Engineer: Which surface of the target does this nanobody cover?

Analyst: A largely hydrophobic loop and the strands beside it, on a bacterial DUF5666 domain-containing protein. Every structure and binding outcome here comes from computation, not experiment.

Engineer: The target sequence is: MSITLRGKIERKSLGMGAWALVTEEGKTYELKDPPSQLKKDQAKVQVTGNVRDDVMTIAMIGPVLEVTSFEVLD

The starting binder is: QVQLVESGGGLVQAGGSLRLSCTASGYSLSKSVNAWYRQAPGKERELVAAITPKGTTEYADSVKGRFTISRDNTKNTVSLQMDSLKPEDTAVYYCNAKGVDYRKVAVIDFWGQGTQVTVSS

Backbone model:
């Protein structure tokens, strides 16, 4: 199911490191193989993607989101 | 309510072997990512090995070829076989289980209390 979320990118250093989207509602998603443009800690973004409940990563910082499109907001 | 209990730690000479076990109660390990972490004095806790619900494993580079993680779903137990032990493997080893609550958008995270492994030269 595709969803659109607005929030902030955070680099997480737990385990082997991961990129996260922390939404305006305070929820955290782990980004699956995010585009290089989203690999900017603290970037404000709007992201559309699919929640992948069939993927569990070693980092386990939240539900996995596969990004399909995005917009950097600042 | 949820408990992870480690066993199998102890003192061993370099080159020796130990098998750590972690048994869960109140939670099914088959639905989680199960891991072993370790922490030596003065160092940060580091991932040693992990196994996913589908059985995919990962290892820290420092233990590849020497350590093997496995899970027995019928006994709700995750184990770490440690062979060719080195003094640098000395640490407290912690069992960990992580899952996801997709409704709450949250990680379910459980830790054991740890078991000491000491490798003498």
């Amino acid at each position: 199911m595709s969803i659109t979320l607005r929030g902030k990118i955070e680099r997480k250093s737990l385990g082997m490191g991961a990129w996260a989207l922390v939404t305006e509602e305070g929820k955290t998603y782990e980004l699956k193989d995010p585009p290089s443009q989203l690999k900017k800690d603290q970037a404000k973004v709007q992201v559309t993607g699919n929640v992948r409940d069939d993927v569990m990563t070693i980092a386990m910082i939240g539900p996995v989101l596969e990004v399909t499109s995005f917009e950097v907001l600042d | 309510q949820v408990q992870l209990v480690e066993s199998g730690g102890g003192l061993v000479q370099a080159g020796g072997s130990l098998r750590l076990s972690c048994t869960a109660s109140g939670y099914s390990l088959s639905k989680s990512v199960n891991a072993w972490y370790r922490q030596a004095p003065g160092k940060e806790r580091e991932l040693v090995a992990a196994i996913t619900p589908k059985g995919t494993t990962e290892y820290a580079d420092s233990v590849k070829g020497r350590f093997t993680i496995s899970r027995d779903n019928t006994k709700n137990t995750v184990s770490l076989q440690m062979d060719s032990l080195k003094p640098e493997d000395t640490a407290v080893y912690y069992c960990n289980a992580k899952g996801v609550d997709y409704r709450k958008v949250a990680v379910i995270d459980f830790w054991g209390q740890g078991t000491q492994v000491t490798v003498s030269s």

Numbering runs sequentially along each chain, with no antibody scheme. Does E58Y with V105I help or harm binding?

Analyst: It is predicted to harm it. The mutations put an aromatic ring in CDR2 and a larger aliphatic side chain in CDR3. Neither design docks convincingly, so contacts cannot explain the result. The start remains our template, the best design so far.

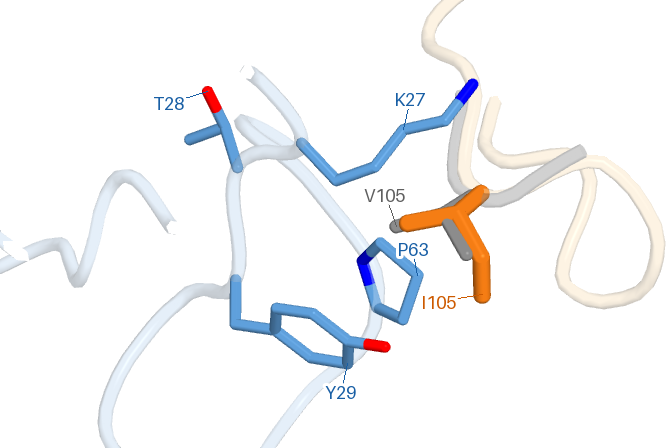
V105I, with the old side chain gray, the new one orange, and target Lys27, Thr28, Tyr29 and Pro63 blue. Only one of the repeated predictions is pictured each time, with dashes for its possible hydrogen bonds; the text counts only contacts that most of the models share.

Engineer: With K31F and V33I, is binding tightened or loosened?

Analyst: Loosened, by the look of the prediction. Both add hydrophobic bulk to CDR1, but again there is no reliable pose to interpret. The template stays.

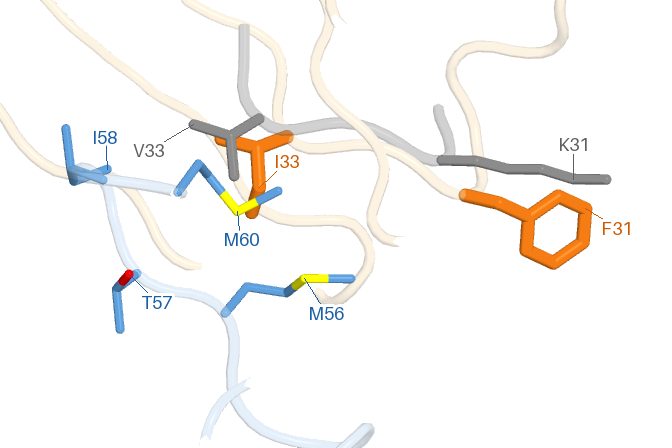
V33I and K31F with target Met56, Thr57, Ile58 and Met60.

Engineer: What is the expected effect of E58H and V100L?

Analyst: They are expected to enhance binding, and this variant becomes the template. A credible pose appears, with binder His58 against target Ile58, and CDR3's Leu100 among target Met56, Met60, Gly62 and Pro63. A longer aliphatic side chain and the loss of a charge could both suit this greasy surface, so neither mutation gets sole credit.

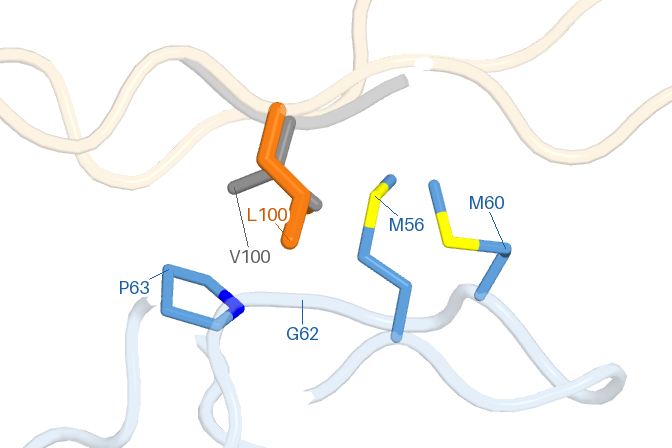
V100L with target Met56, Met60, Gly62 and Pro63.

Engineer: What would you anticipate from G99T?

Analyst: A predicted improvement, so it is carried forward. Like glycine, this CDR3 threonine only grazes target Met56 and Met60, and binder Leu100 loses its Met56 contact. The contacts don't explain the gain, though threonine may stiffen the loop.

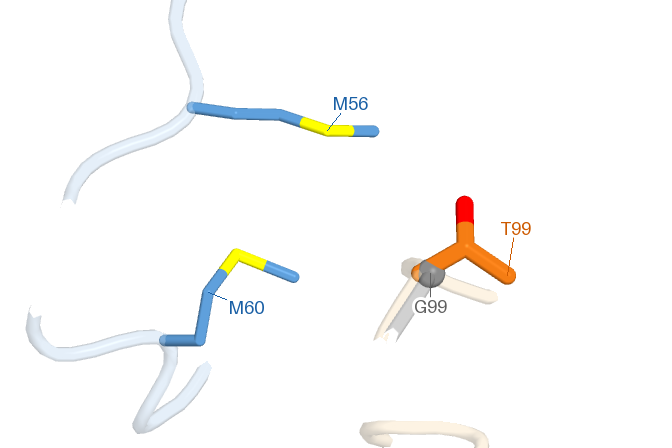
G99T with target Met56 and Met60.

Engineer: Tell me plainly whether T99R helps or harms.

Analyst: It harms predicted binding, so threonine stays. Arginine still brushes target Met60 but no longer Met56, while binder His58 picks up target Met16. A long, charged side chain may be ill suited to the edge of this hydrophobic patch.

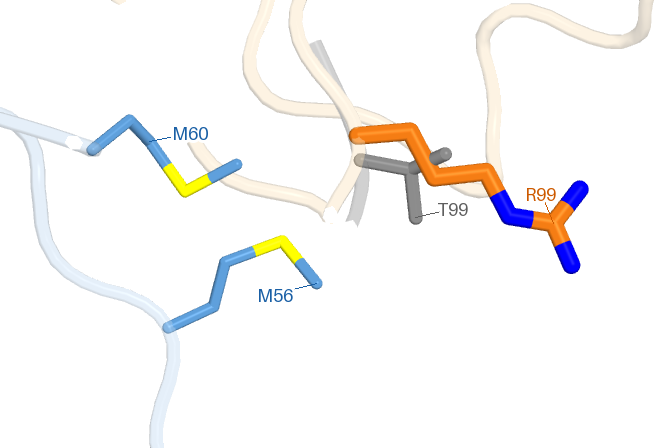
T99R with target Met56 and Met60.

Engineer: Do L100V and Y102F tighten or loosen binding?

Analyst: They loosen it in the model, and neither is kept. Binder Val100 holds target Pro63 but loses Met60 and Gly62. Nearby in CDR3, Phe102 retains tyrosine's contacts with target Val51, Asp53 and Pro63, and binder His58 gains target Met16. Valine's shorter reach is a plausible cause, but the missing hydroxyl could matter too.

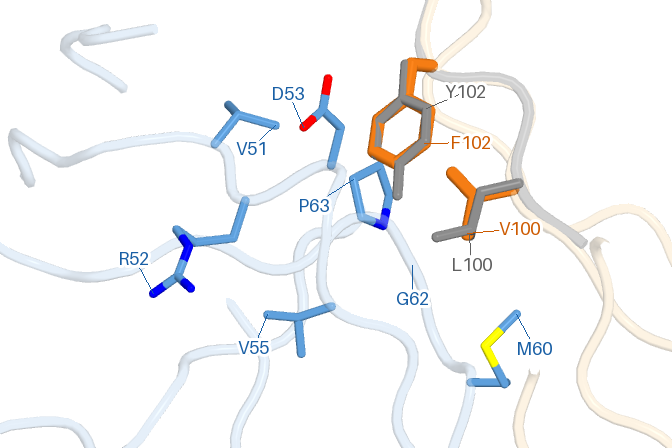
Y102F and L100V with target Val51, Asp53, Met60, Gly62 and Pro63.

Engineer: What should I expect from K54V?

Analyst: It is expected to diminish binding, so the template stands. The CDR2 lysine lightly touches target Asp54, whereas valine makes no consistent contact. A weak attraction between opposite charges may be lost.

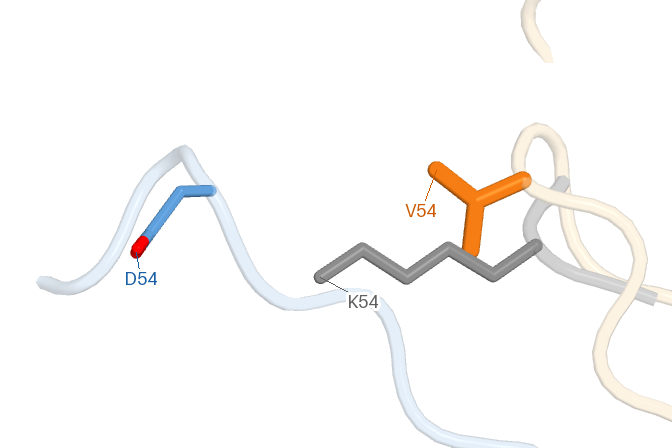
K54V with target Asp54.

Engineer: What outcome would you anticipate for P53W with Y102H?

Analyst: A steep predicted decline, and both are dropped. In the template, CDR2's Pro53 rests on target Met56, and binder Tyr102 on target Val51, Asp53 and Pro63. The variant cannot be placed reliably. Tryptophan might crowd or reshape the loop, or histidine might cover tyrosine's patch poorly.

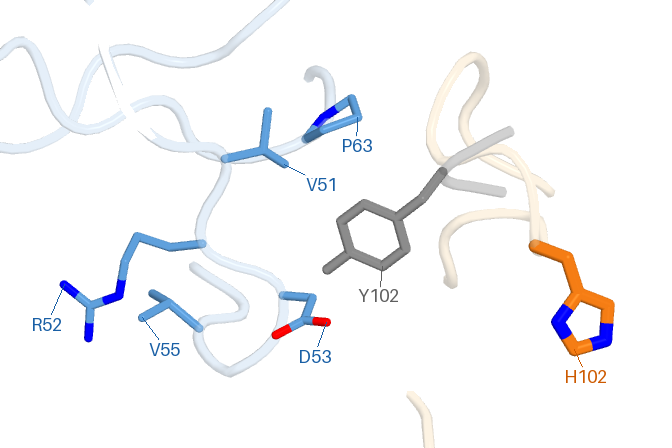
Y102H laid onto the template's pose, with target Val51, Arg52, Asp53, Val55 and Pro63.

Engineer: Does T99R paired with K104L help or harm?

Analyst: It harms modelled binding, leaving the template unchanged. Binder Arg99 again loses the light touch on target Met56. In CDR3, Leu104 keeps lysine's hydrogen bond to target Lys27, as it runs through the backbone. T99R is unfavorable alone, so K104L need not be to blame.

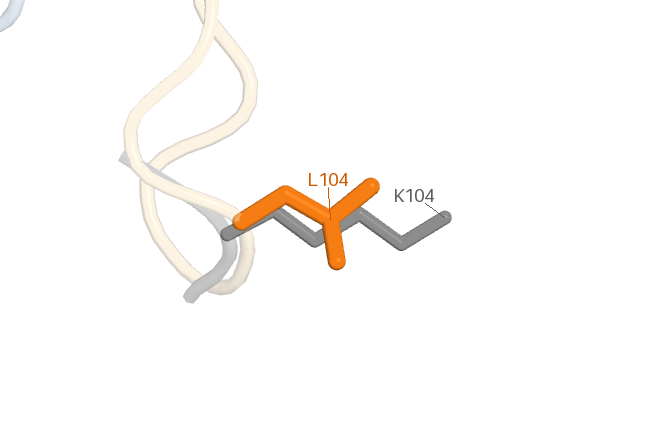
K104L, with no target residue close enough to draw.

Engineer: With S32G and V33T, is binding tightened or loosened?

Analyst: Tightened, as computed, and both CDR1 mutations join the template. Binder Gly32 skims target Met56, as serine does. Binder Thr33 gives up valine's contact with Met56, keeps target Met60 and hydrogen bonds to the backbone of target Thr57. Binder Thr52, His58 and Leu100 also gain contacts with target Thr57, Met16 and Met56, respectively. Threonine adds a hydroxyl within valine's shape and may anchor the loop, though glycine's flexibility could contribute.

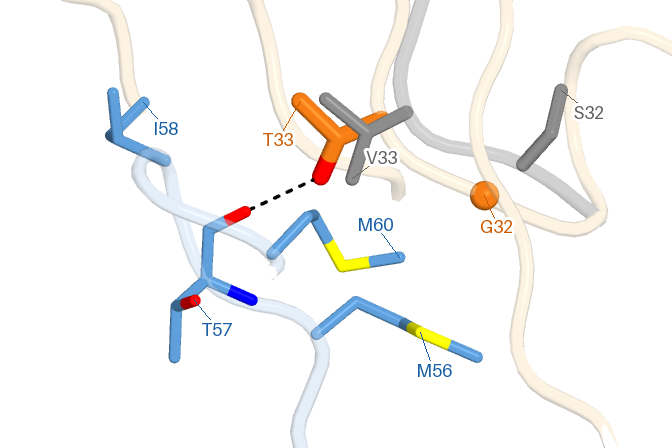
V33T and S32G with target Met56, Thr57, Ile58 and Met60.

Engineer: In short, what is the expected effect of T57I and L100I?

Analyst: They are expected to enhance binding, and both are adopted. CDR2's position 57 only grazes target Ile58, before and after. Binder Ile100 keeps leucine's target partners, Met56, Met60, Gly62 and Pro63, while binder Tyr102 now reaches Met56. The different branching may seat CDR3 more snugly, but the mutations' effects can't be separated.

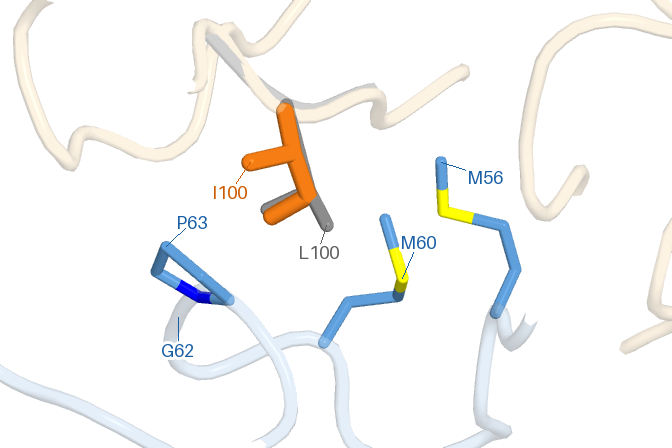
L100I with target Met56, Met60, Gly62 and Pro63.

Engineer: What would you anticipate with H58M?

Analyst: Essentially no change in predicted binding, so histidine stays. Methionine keeps the contact with target Ile58 and loses the one with Met16, which suggests that the latter is dispensable.

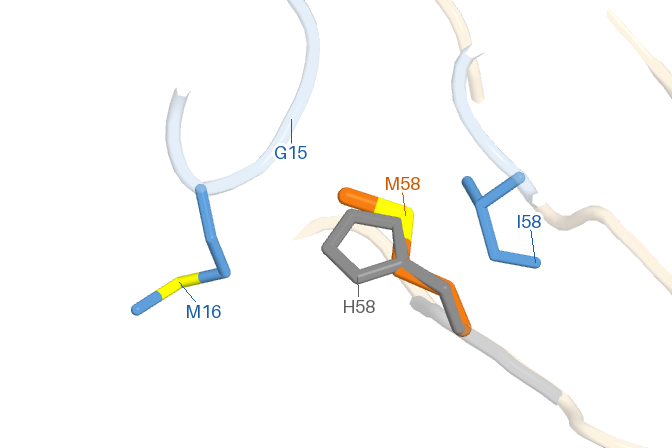
H58M with target Gly15, Met16 and Ile58.

Engineer: Do T52I and V107T help or harm?

Analyst: They harm predicted binding badly and are discarded. In CDR2, Ile52 still lies against target Thr57 and Ile58. In CDR3, Thr107 trades valine's packing with target Ile61 for hydrogen bonds to the backbone of Met60, Ile61 and Gly62. Binder Ile100 and Tyr102 both lose target Met56. The new bonds may not repay the lost hydrophobic contact, or the bulkier Ile52 may shift the fit.

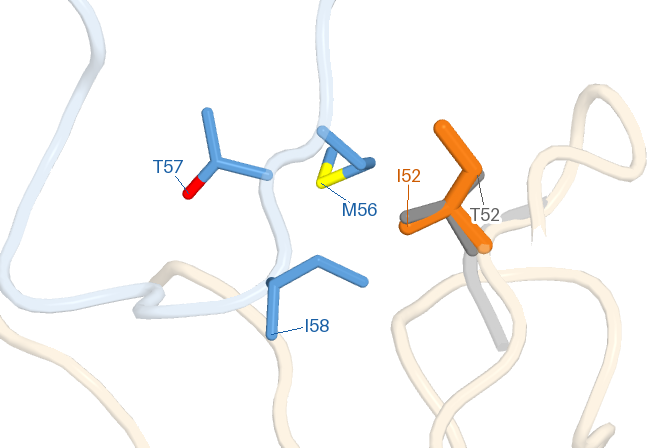
T52I with target Met56, Thr57 and Ile58.

Engineer: Is binding tighter or looser with K98Y and I100H?

Analyst: Far looser, the prediction says, so the template holds. There, CDR3's Lys98 leans on target Met60, and binder Ile100 sits in the hydrophobic patch around it. The variant has no dependable pose. Rigid rings may fit this space less well than aliphatic chains, but either mutation could be responsible.

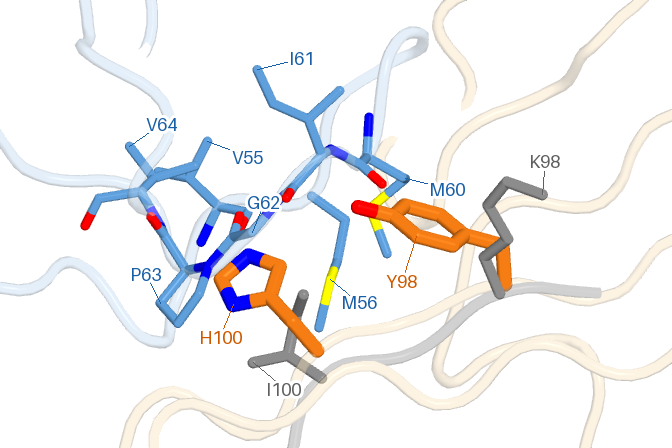
I100H and K98Y laid onto the template's pose, with target Met56, Met60, Ile61, Gly62 and Pro63.

Engineer: What effect is expected from T33V and Y102L?

Analyst: They are expected to diminish binding greatly, and neither is retained. Binder Val33 keeps target Met60 but cannot make the hydrogen bond to Thr57. Binder Leu102 keeps target Asp53 and Pro63 but loses Val51 and Met56. Binder Thr52 and His58 also let go of target Thr57 and Met16, respectively. Losing the threonine hydroxyl, the broad ring or both could account for it.

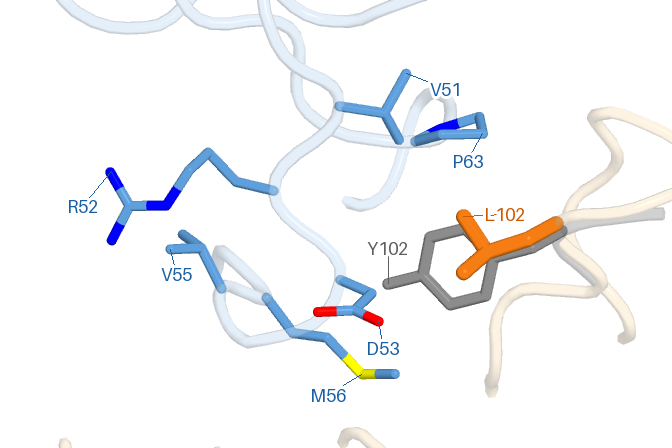
Y102L with target Val51, Asp53, Met56 and Pro63.

Engineer: What would you anticipate from T52Q and P53V?

Analyst: A large computed decline, so the template is kept. Its Thr52 fits against target Thr57 and Ile58, and its Pro53 against target Met56, whereas the variant finds no convincing placement. Glutamine may be too long, or CDR2 may need proline's rigidity.

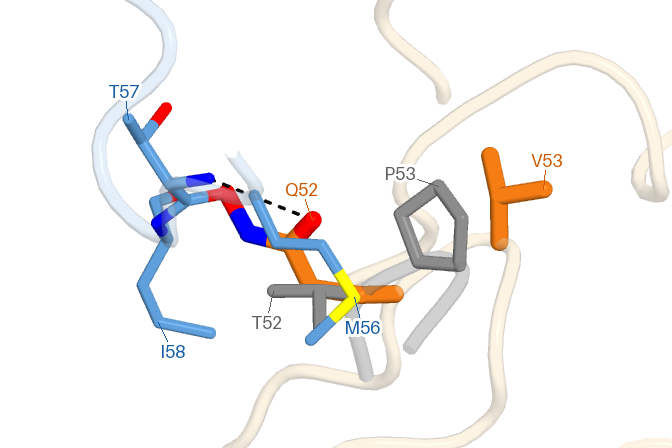
T52Q and P53V with target Met56, Thr57 and Ile58.

Engineer: Does K98D help or harm?

Analyst: It is predicted to harm binding severely, and lysine stays. No trustworthy pose remains. Lysine's long hydrocarbon stem probably supplies the packing with target Met60, which a short aspartate would struggle to replace. Reversing the charge may also disturb CDR3.

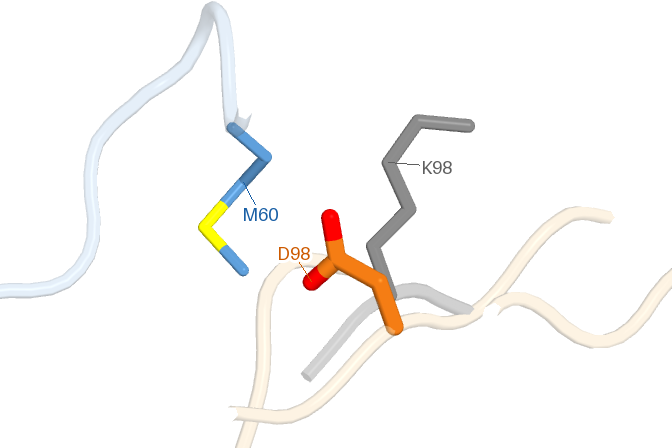
K98D laid onto the template's pose, with target Met60.

Engineer: Which design is best overall?

Analyst: The one carrying S32G, V33T, T57I, E58H, G99T and V100I: QVQLVESGGGLVQAGGSLRLSCTASGYSLSKGTNAWYRQAPGKERELVAAITPKGTIHYADSVKGRFTISRDNTKNTVSLQMDSLKPEDTAVYYCNAKTIDYRKVAVIDFWGQGTQVTVSS

Its predicted binding is far better than the start's, though confidence in the modelled interface is only moderate.

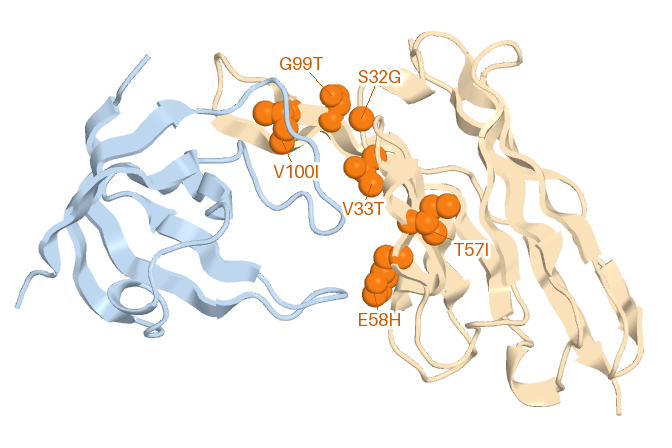
The whole final complex, with the target pale blue, the binder pale orange and side chains that differ from the start as orange spheres.

Engineer: What does this target want from a binder?

Analyst: The predictions favor hydrophobic cover over the target loop from Met56 to Pro63. In CDR3, that means isoleucine or leucine at 100, tyrosine at 102 and lysine at 98. Around them, binder Val107 meets target Ile61, binder Val105 meets target Lys27, Tyr29 and Pro63, and the backbone of binder Lys104 bonds to target Lys27.

In CDR1, they favor a small hydroxyl side chain at 33 to bond with the backbone of target Thr57. In CDR2, compact Ala50, Thr52 and Pro53 cover target Met56 through Ile58, while position 58 accepts histidine or methionine. At the rim, binder Lys54 and Thr99 are preferred despite their light contacts.

They argue against aspartate at binder position 98, arginine at 99 and valine at 54. Less certainly, because these mutations come in pairs, they disfavor valine or histidine at 100, replacing Tyr102, enlarging 52 or 53, and trading the packing at 107 for hydrogen bonds.